# Reshaping a minibinder against a GIY-YIG nuclease family protein

The target is a GIY-YIG nuclease family protein from Hyphobacterium sp. CCMP332: MSKRYPCIAVYMMASRKNGPIYIGVTNDLVRRVHEHQEQLRTGFTSKYNCKSLVWYEIHDLMSAAIQRERRLKHWLRYWKIELIERRNPDWRDLSETLWHN

The starting design is an 84-residue minibinder: DEEEEEEEDEKLKDKMMDRLQPMHRKLMKLLKTADGSERRRIKELKEEILDFAFALMDSPNAREYIDEIKALAKKFKAVAKAAQ

All structures and outcomes described here are computed predictions that no measurement has verified.

## The surface around the target's tryptophans

Looking at D14R/L50E/F54Y, the predicted binding verdict is strongly unfavorable. In the starting design, D14 on helix 1 forms a salt bridge with target R71. On helix 2, L50 rests on target W79 and E82, and F54 on target W75, E82, L83 and R86. The variant cannot be placed reliably, perhaps because two swaps bring like charges together. The starting sequence remains the working design.

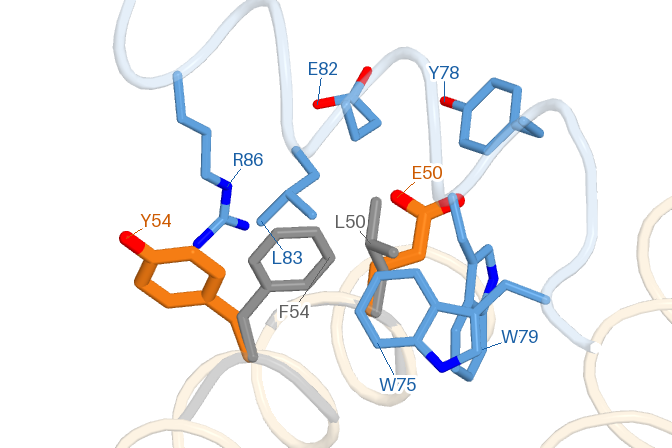
F54Y and L50E are laid onto the earlier pose near target W75, W79 and E82, with old side chains gray, new ones orange and target residues blue. Here and below, any dashes link polar atoms that lie close in one sampled model; the description keeps to bonds found in a majority of the models.

It seems that H24S, on helix 1, is highly favorable to predicted binding. Histidine lies against target Y78 and W79 and hydrogen-bonds to W79. Serine keeps both interactions with W79, while binder K46 now reaches Y78. The smaller side chain may give these rings room to settle. H24S is carried forward.

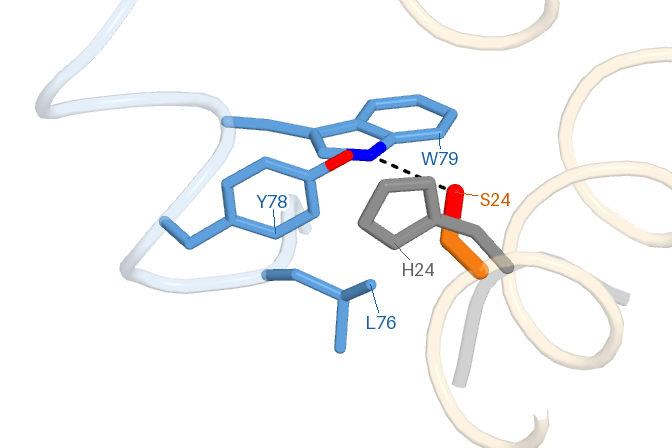
H24S is shown with target L76, Y78 and W79.

The F54L variant is predicted to bind the target worse. Leucine still meets target W75 and R86 but loses phenylalanine's contacts with E82 and L83, suggesting that it covers this patch less fully. F54 stays.

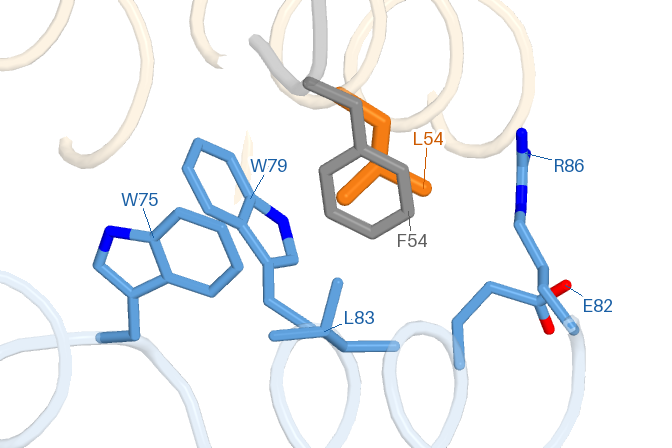
F54L is shown with target W75, E82, L83 and R86.

For D14G/K46E/L50Q, the computed verdict is strongly unfavorable, and the swaps are dropped. No dependable pose emerges. Glycine cannot make D14's salt bridges to target R70 and R71, and tends to loosen helices. On helix 2, the other swaps reverse the charge beside target Y78 and put a polar amide against target W79. Any of these could contribute.

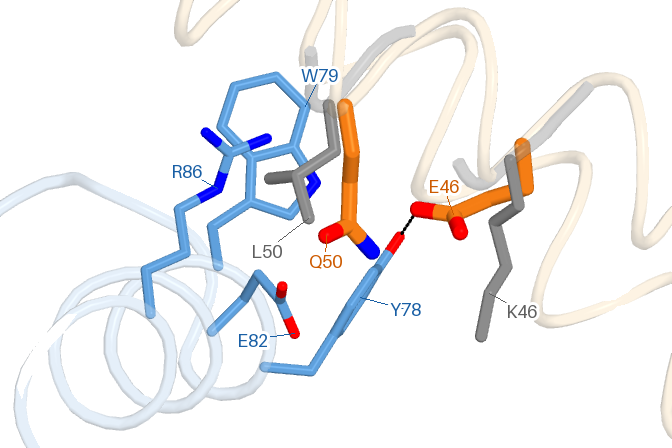
L50Q and K46E are shown with target Y78, W79 and E82.

## Helix 1 along the target's loop

Placed in the working design, K13A/Q21M/L50V seems inconsequential for predicted binding. Alanine gives up most of K13's contact with target R71. M21 trades glutamine's hydrogen bond to the target L76 backbone for contact with H74, and V50 touches target Y78 instead of W79. Binder D18 gains a hydrogen bond to target H74, while binder E10 loses its salt bridge to R71. Gains and losses may cancel, and nothing is kept.

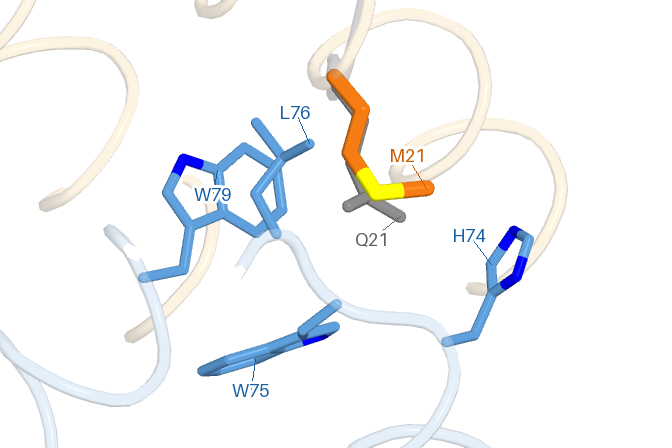
Q21M is shown with target H74, W75, L76 and W79.

The Q21M/R63E/I66V variant is expected to bind about as well as the working design, which stays unchanged. Binder positions 63 and 66, on helix 3, make no lasting contact with the target. M21 again exchanges a hydrogen bond for wider packing, apparently an even trade.

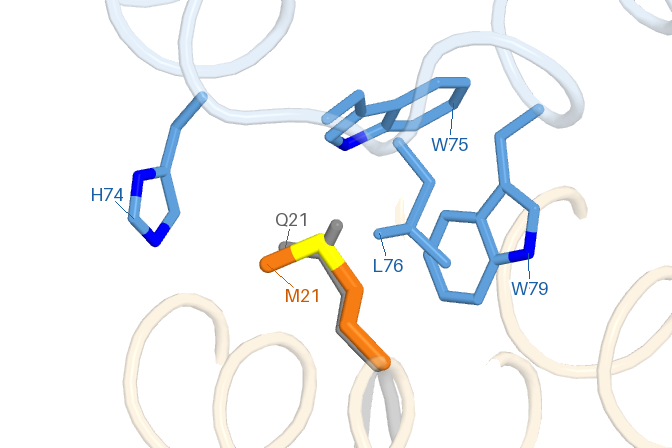
Q21M appears beside target H74, W75, L76 and W79.

With K13R/D14N/R25I, the predicted verdict is unfavorable, so the swaps are discarded. R13 brings positive charge close to target R71, and neutral N14 loses the salt bridges to target R70 and R71, only grazing H74. I25 sits more fully on target L76 than arginine does, but the poorer charge match probably outweighs this.

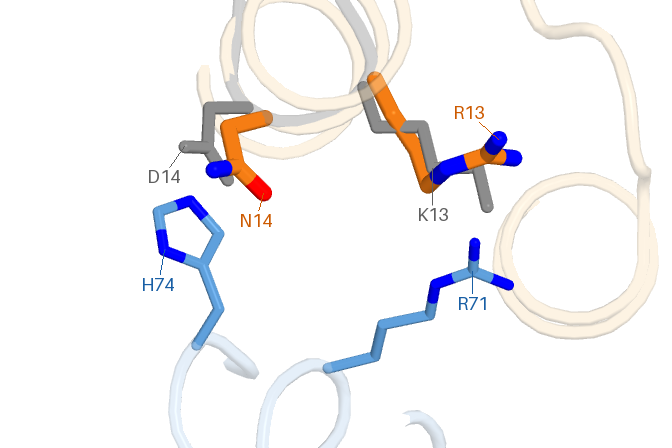
D14N and K13R are shown near target R71 and H74, with the old binder laid onto the new pose.

## Between the target's arginines and aromatic rings

M17D/F54L/M57L appears favorable to modelled binding. On helix 1, M17 only brushes target W79, whereas D17 forms a salt bridge with target R71 and a hydrogen bond with W75. On helix 2, L57 adds target L72 and L83 to methionine's packing against R68 and W75, and L54 covers W75 and L83. The salt bridge to target R86 passes from binder D51 to D58, and binder S24 lets go of W79. Since F54L alone is unfavorable, its companions probably compensate for it. All three swaps enter the working design.

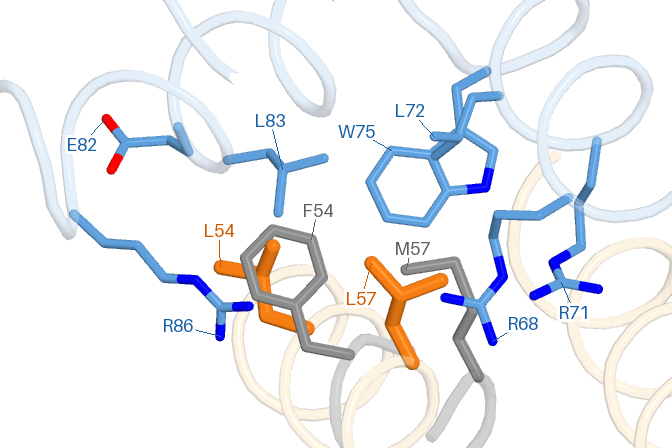
M57L and F54L are shown with target R68, L72, W75 and L83.

The D17R/Q21E/L57A variant is predicted to bind far worse and is set aside. With no trustworthy pose, the reasons are inferred: arginine would face target R71 with a like charge, glutamate lacks glutamine's hydrogen-bond donor, and alanine is too short to replace leucine against target L72, W75 and L83.

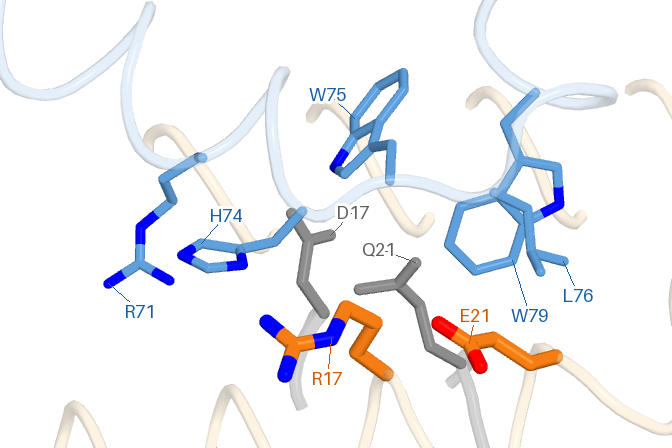
Q21E and D17R are shown with target R71, W75 and L76.

Looking at D14L/D17P/L57A, the computed verdict is strongly unfavorable. The binder finds no clear placement. Two acids that pair with target R71 disappear, proline may disrupt helix 1, and position 57 loses most of its nonpolar bulk. Their effects cannot be separated, and the working design stands.

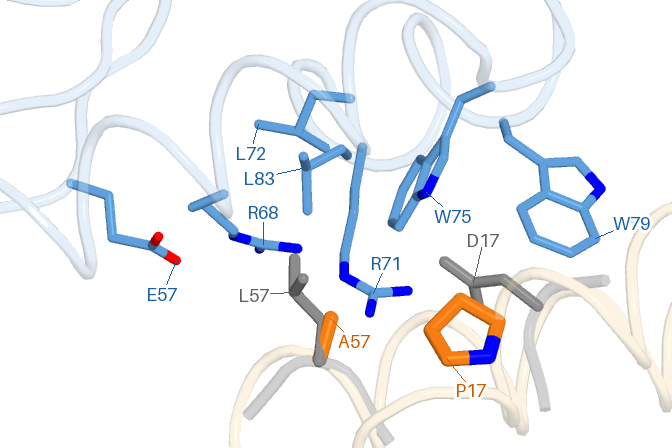
L57A and D17P are shown with target R71, L72, W75 and L83.

It seems that E6D/K13H/I49F is unfavorable to predicted binding. Binder positions 6 (helix 1) and 49 (helix 2) lose already faint contacts, while H13 stays against target R71. Binder D14 and D17 lose their salt bridges to R71, and D17 its hydrogen bond to target W75. These losses may outweigh new contacts made by binder K46, L57 and D58. The variant is not kept.

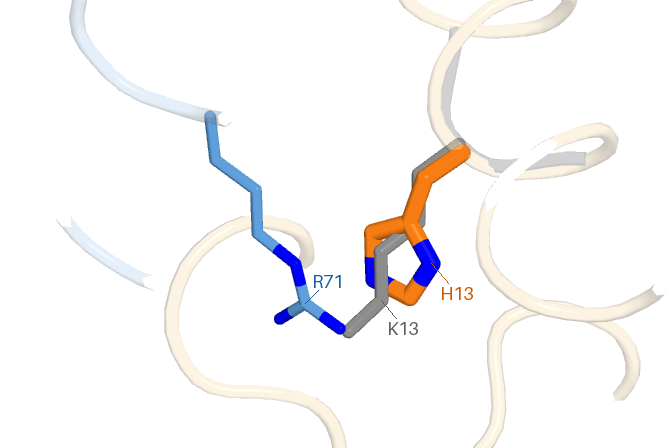
K13H is shown near target R71, with the old binder laid onto the new pose.

The K46L variant is modelled to bind about as well. Lysine lies against target Y78 and leucine only skims it, so this contact seems to contribute little. K46 stays.

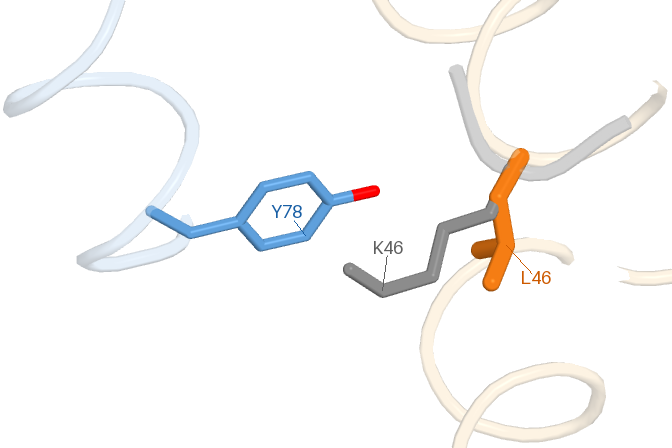
K46L is shown with target Y78.

For D17Q/K46R/L57K, the predicted verdict is strongly unfavorable, and no reliable pose emerges. R46 preserves the charge beside target Y78, but Q17 cannot form a salt bridge with target R71. K57 would push a positive charge against nonpolar target L72 and L83, close to R68, which is plausibly costly. None of the swaps is retained.

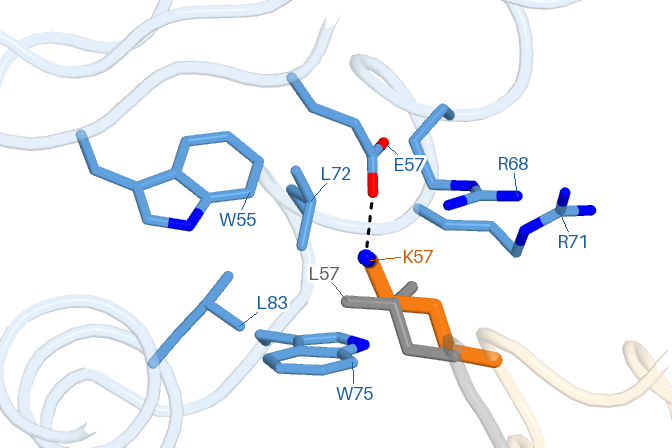
L57K is shown with target R68, L72, W75 and L83.

Q21E on its own appears unfavorable to computed binding. Glutamine contacts target W75, L76 and W79 and hydrogen-bonds to the L76 backbone, whereas glutamate only leans on L76. The two are similar in shape, so the added charge or missing donor is the likely cause. Q21 stays.

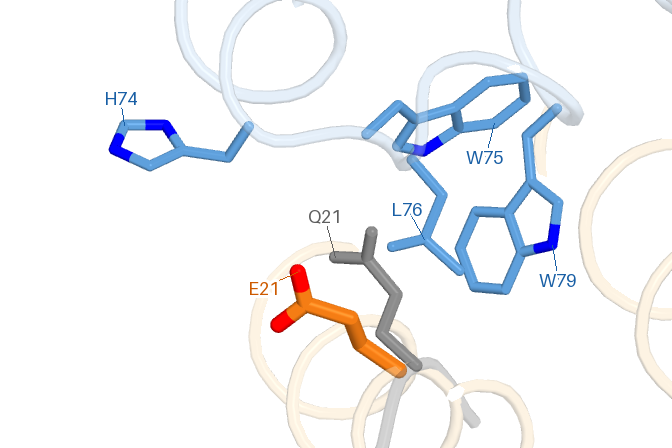
Q21E is shown with target H74, W75, L76 and W79.

The L20M/Q21M/L50V variant is predicted to bind better and becomes the working design. M20 on helix 1 keeps leucine's contact with target W79, V50 keeps target Y78, W79 and E82, and M21 gives up its hydrogen bond while extending to target H74. Binder D18 and S24 gain hydrogen bonds to H74 and W79 respectively, and binder D17 now touches W79. Q21M and L50V have appeared in a neutral variant, so the gain may depend on M20 or on the changed surroundings.

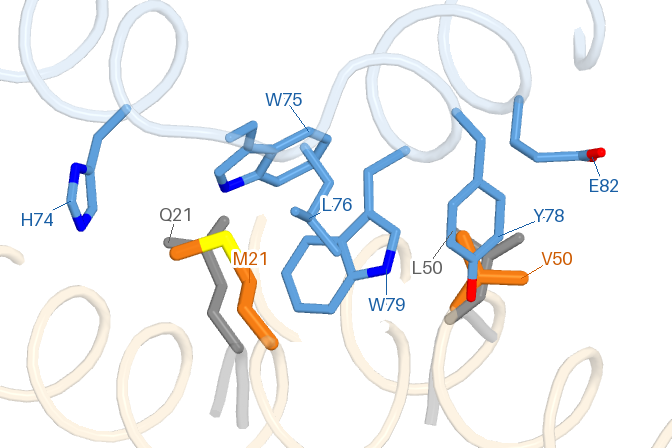
Q21M and L50V are shown with target H74, W75, Y78, W79 and E82.

## The start of helix 1 and the face of helix 2

With E10D/K46L/I66V, the predicted verdict is neutral, and the working design is unchanged. The shorter D10 loses glutamate's salt bridges to target R68 and R71 and just reaches Q67. L46 grazes target Y78, and V66 stays off the interface. Binder D14 also loses its bridge to R71, and binder S24 a hydrogen bond to Y78, suggesting that these links are dispensable here.

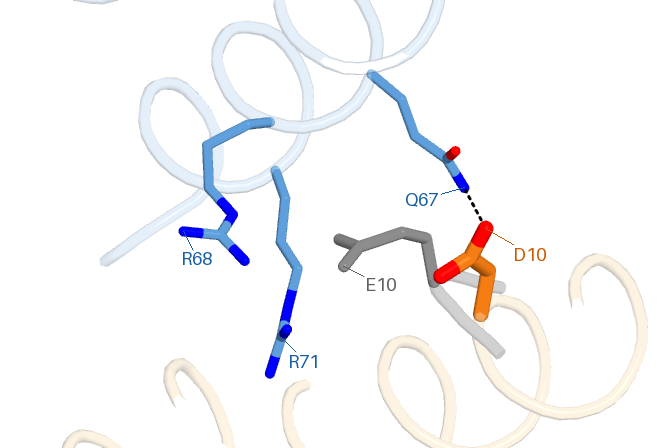
E10D is shown with target Q67, R68 and R71.

In the working design, E10L/M20P/L56F seems highly unfavorable to modelled binding. The variant has no convincing pose and is dropped. L10 cannot pair with target R68 or R71, and F56 adds bulk on helix 2 where leucine hardly reaches R71. Proline is a likely culprit, since it replaces methionine against target W79 and interrupts helix 1's backbone hydrogen bonds, but no variant isolates it.

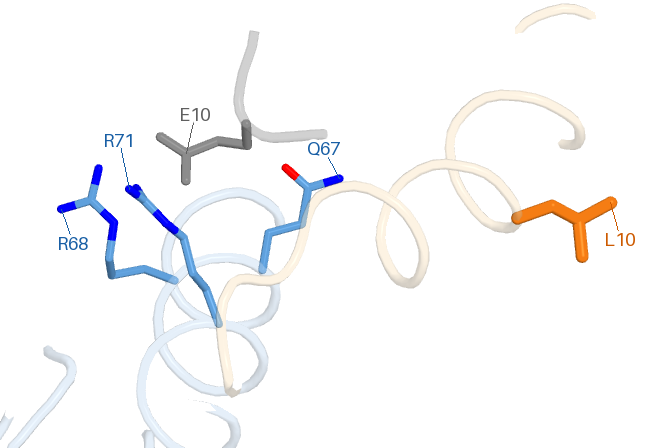
E10L is laid onto the earlier pose near target Q67, R68 and R71.

The E6K/E10D/K13A variant is expected to bind better, and all three swaps are kept. K6 makes no lasting contact, and D10 rests on target Q67 instead of bridging R68 and R71. A13 removes a positive charge near those arginines. Binder L57 gains contact with R71 as binder D14 loses it. Reduced repulsion may help, but E10D and K13A each also occur in neutral variants, so the contacts do not settle the cause.

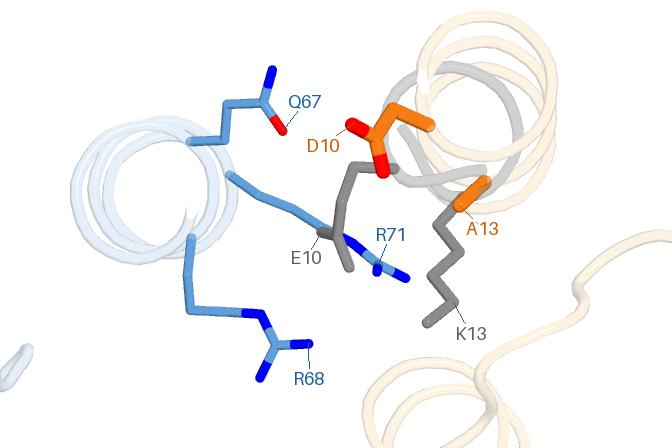
E10D and K13A are shown with target Q67, R68 and R71.

Looking at K6R/A13E/L54Y, the computed verdict is strongly unfavorable, and the swaps are discarded. R6 stays clear of the target, and E13 gains a salt bridge to target R71. Y54, however, keeps only target L83 and R86, losing leucine's contacts with W75 and E82. Binder D51 replaces D58 as the partner of R86, and binder D17 leaves target W79. Both variants containing Y54 fare far worse, hinting that its hydroxyl fits poorly, though neither tests it alone.

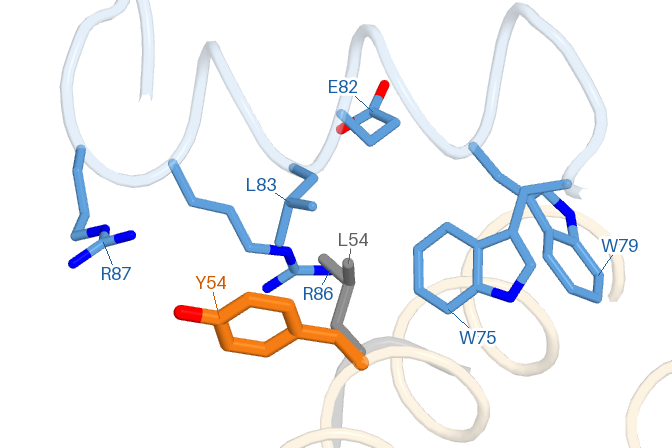
L54Y is shown with target W75, E82, L83 and R86.

## The whole interface

The best design overall carries E6K/E10D/K13A/M17D/L20M/Q21M/H24S/L50V/F54L/M57L and is predicted to bind far better than the start, with a confidently modelled interface.

Its sequence is: DEEEEKEEDDKLADKMDDRMMPMSRKLMKLLKTADGSERRRIKELKEEIVDFALALLDSPNAREYIDEIKALAKKFKAVAKAAQ

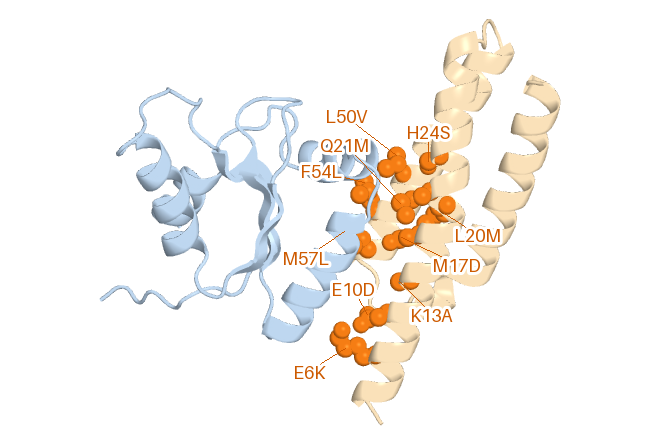
The final complex shows the target in pale blue and the binder in pale orange, with side chains that differ from the start as orange spheres.

The predictions favor nonpolar side chains around target W75 and W79, supplied by binder M20, M21, V50, A53, L54 and L57. At binder position 24 they favor a small hydrogen-bonding residue, serine being the only gain traced to a single swap. They also favor acids facing the target's polar and basic groups: binder D17 pairs with target R71 and W75, D14 with R70, D18 with H74, and D58 with R86. Binder position 10 tolerates a shorter acid, and position 46 a leucine.

The predictions disfavor glutamate at binder position 21, and leucine in place of phenylalanine at 54 without accompanying swaps. On the weaker evidence of combined swaps, they also argue against removing the acids at 14 or 17, proline in helix 1, polar residues at 50, tyrosine at 54, and a tiny or positively charged side chain at 57.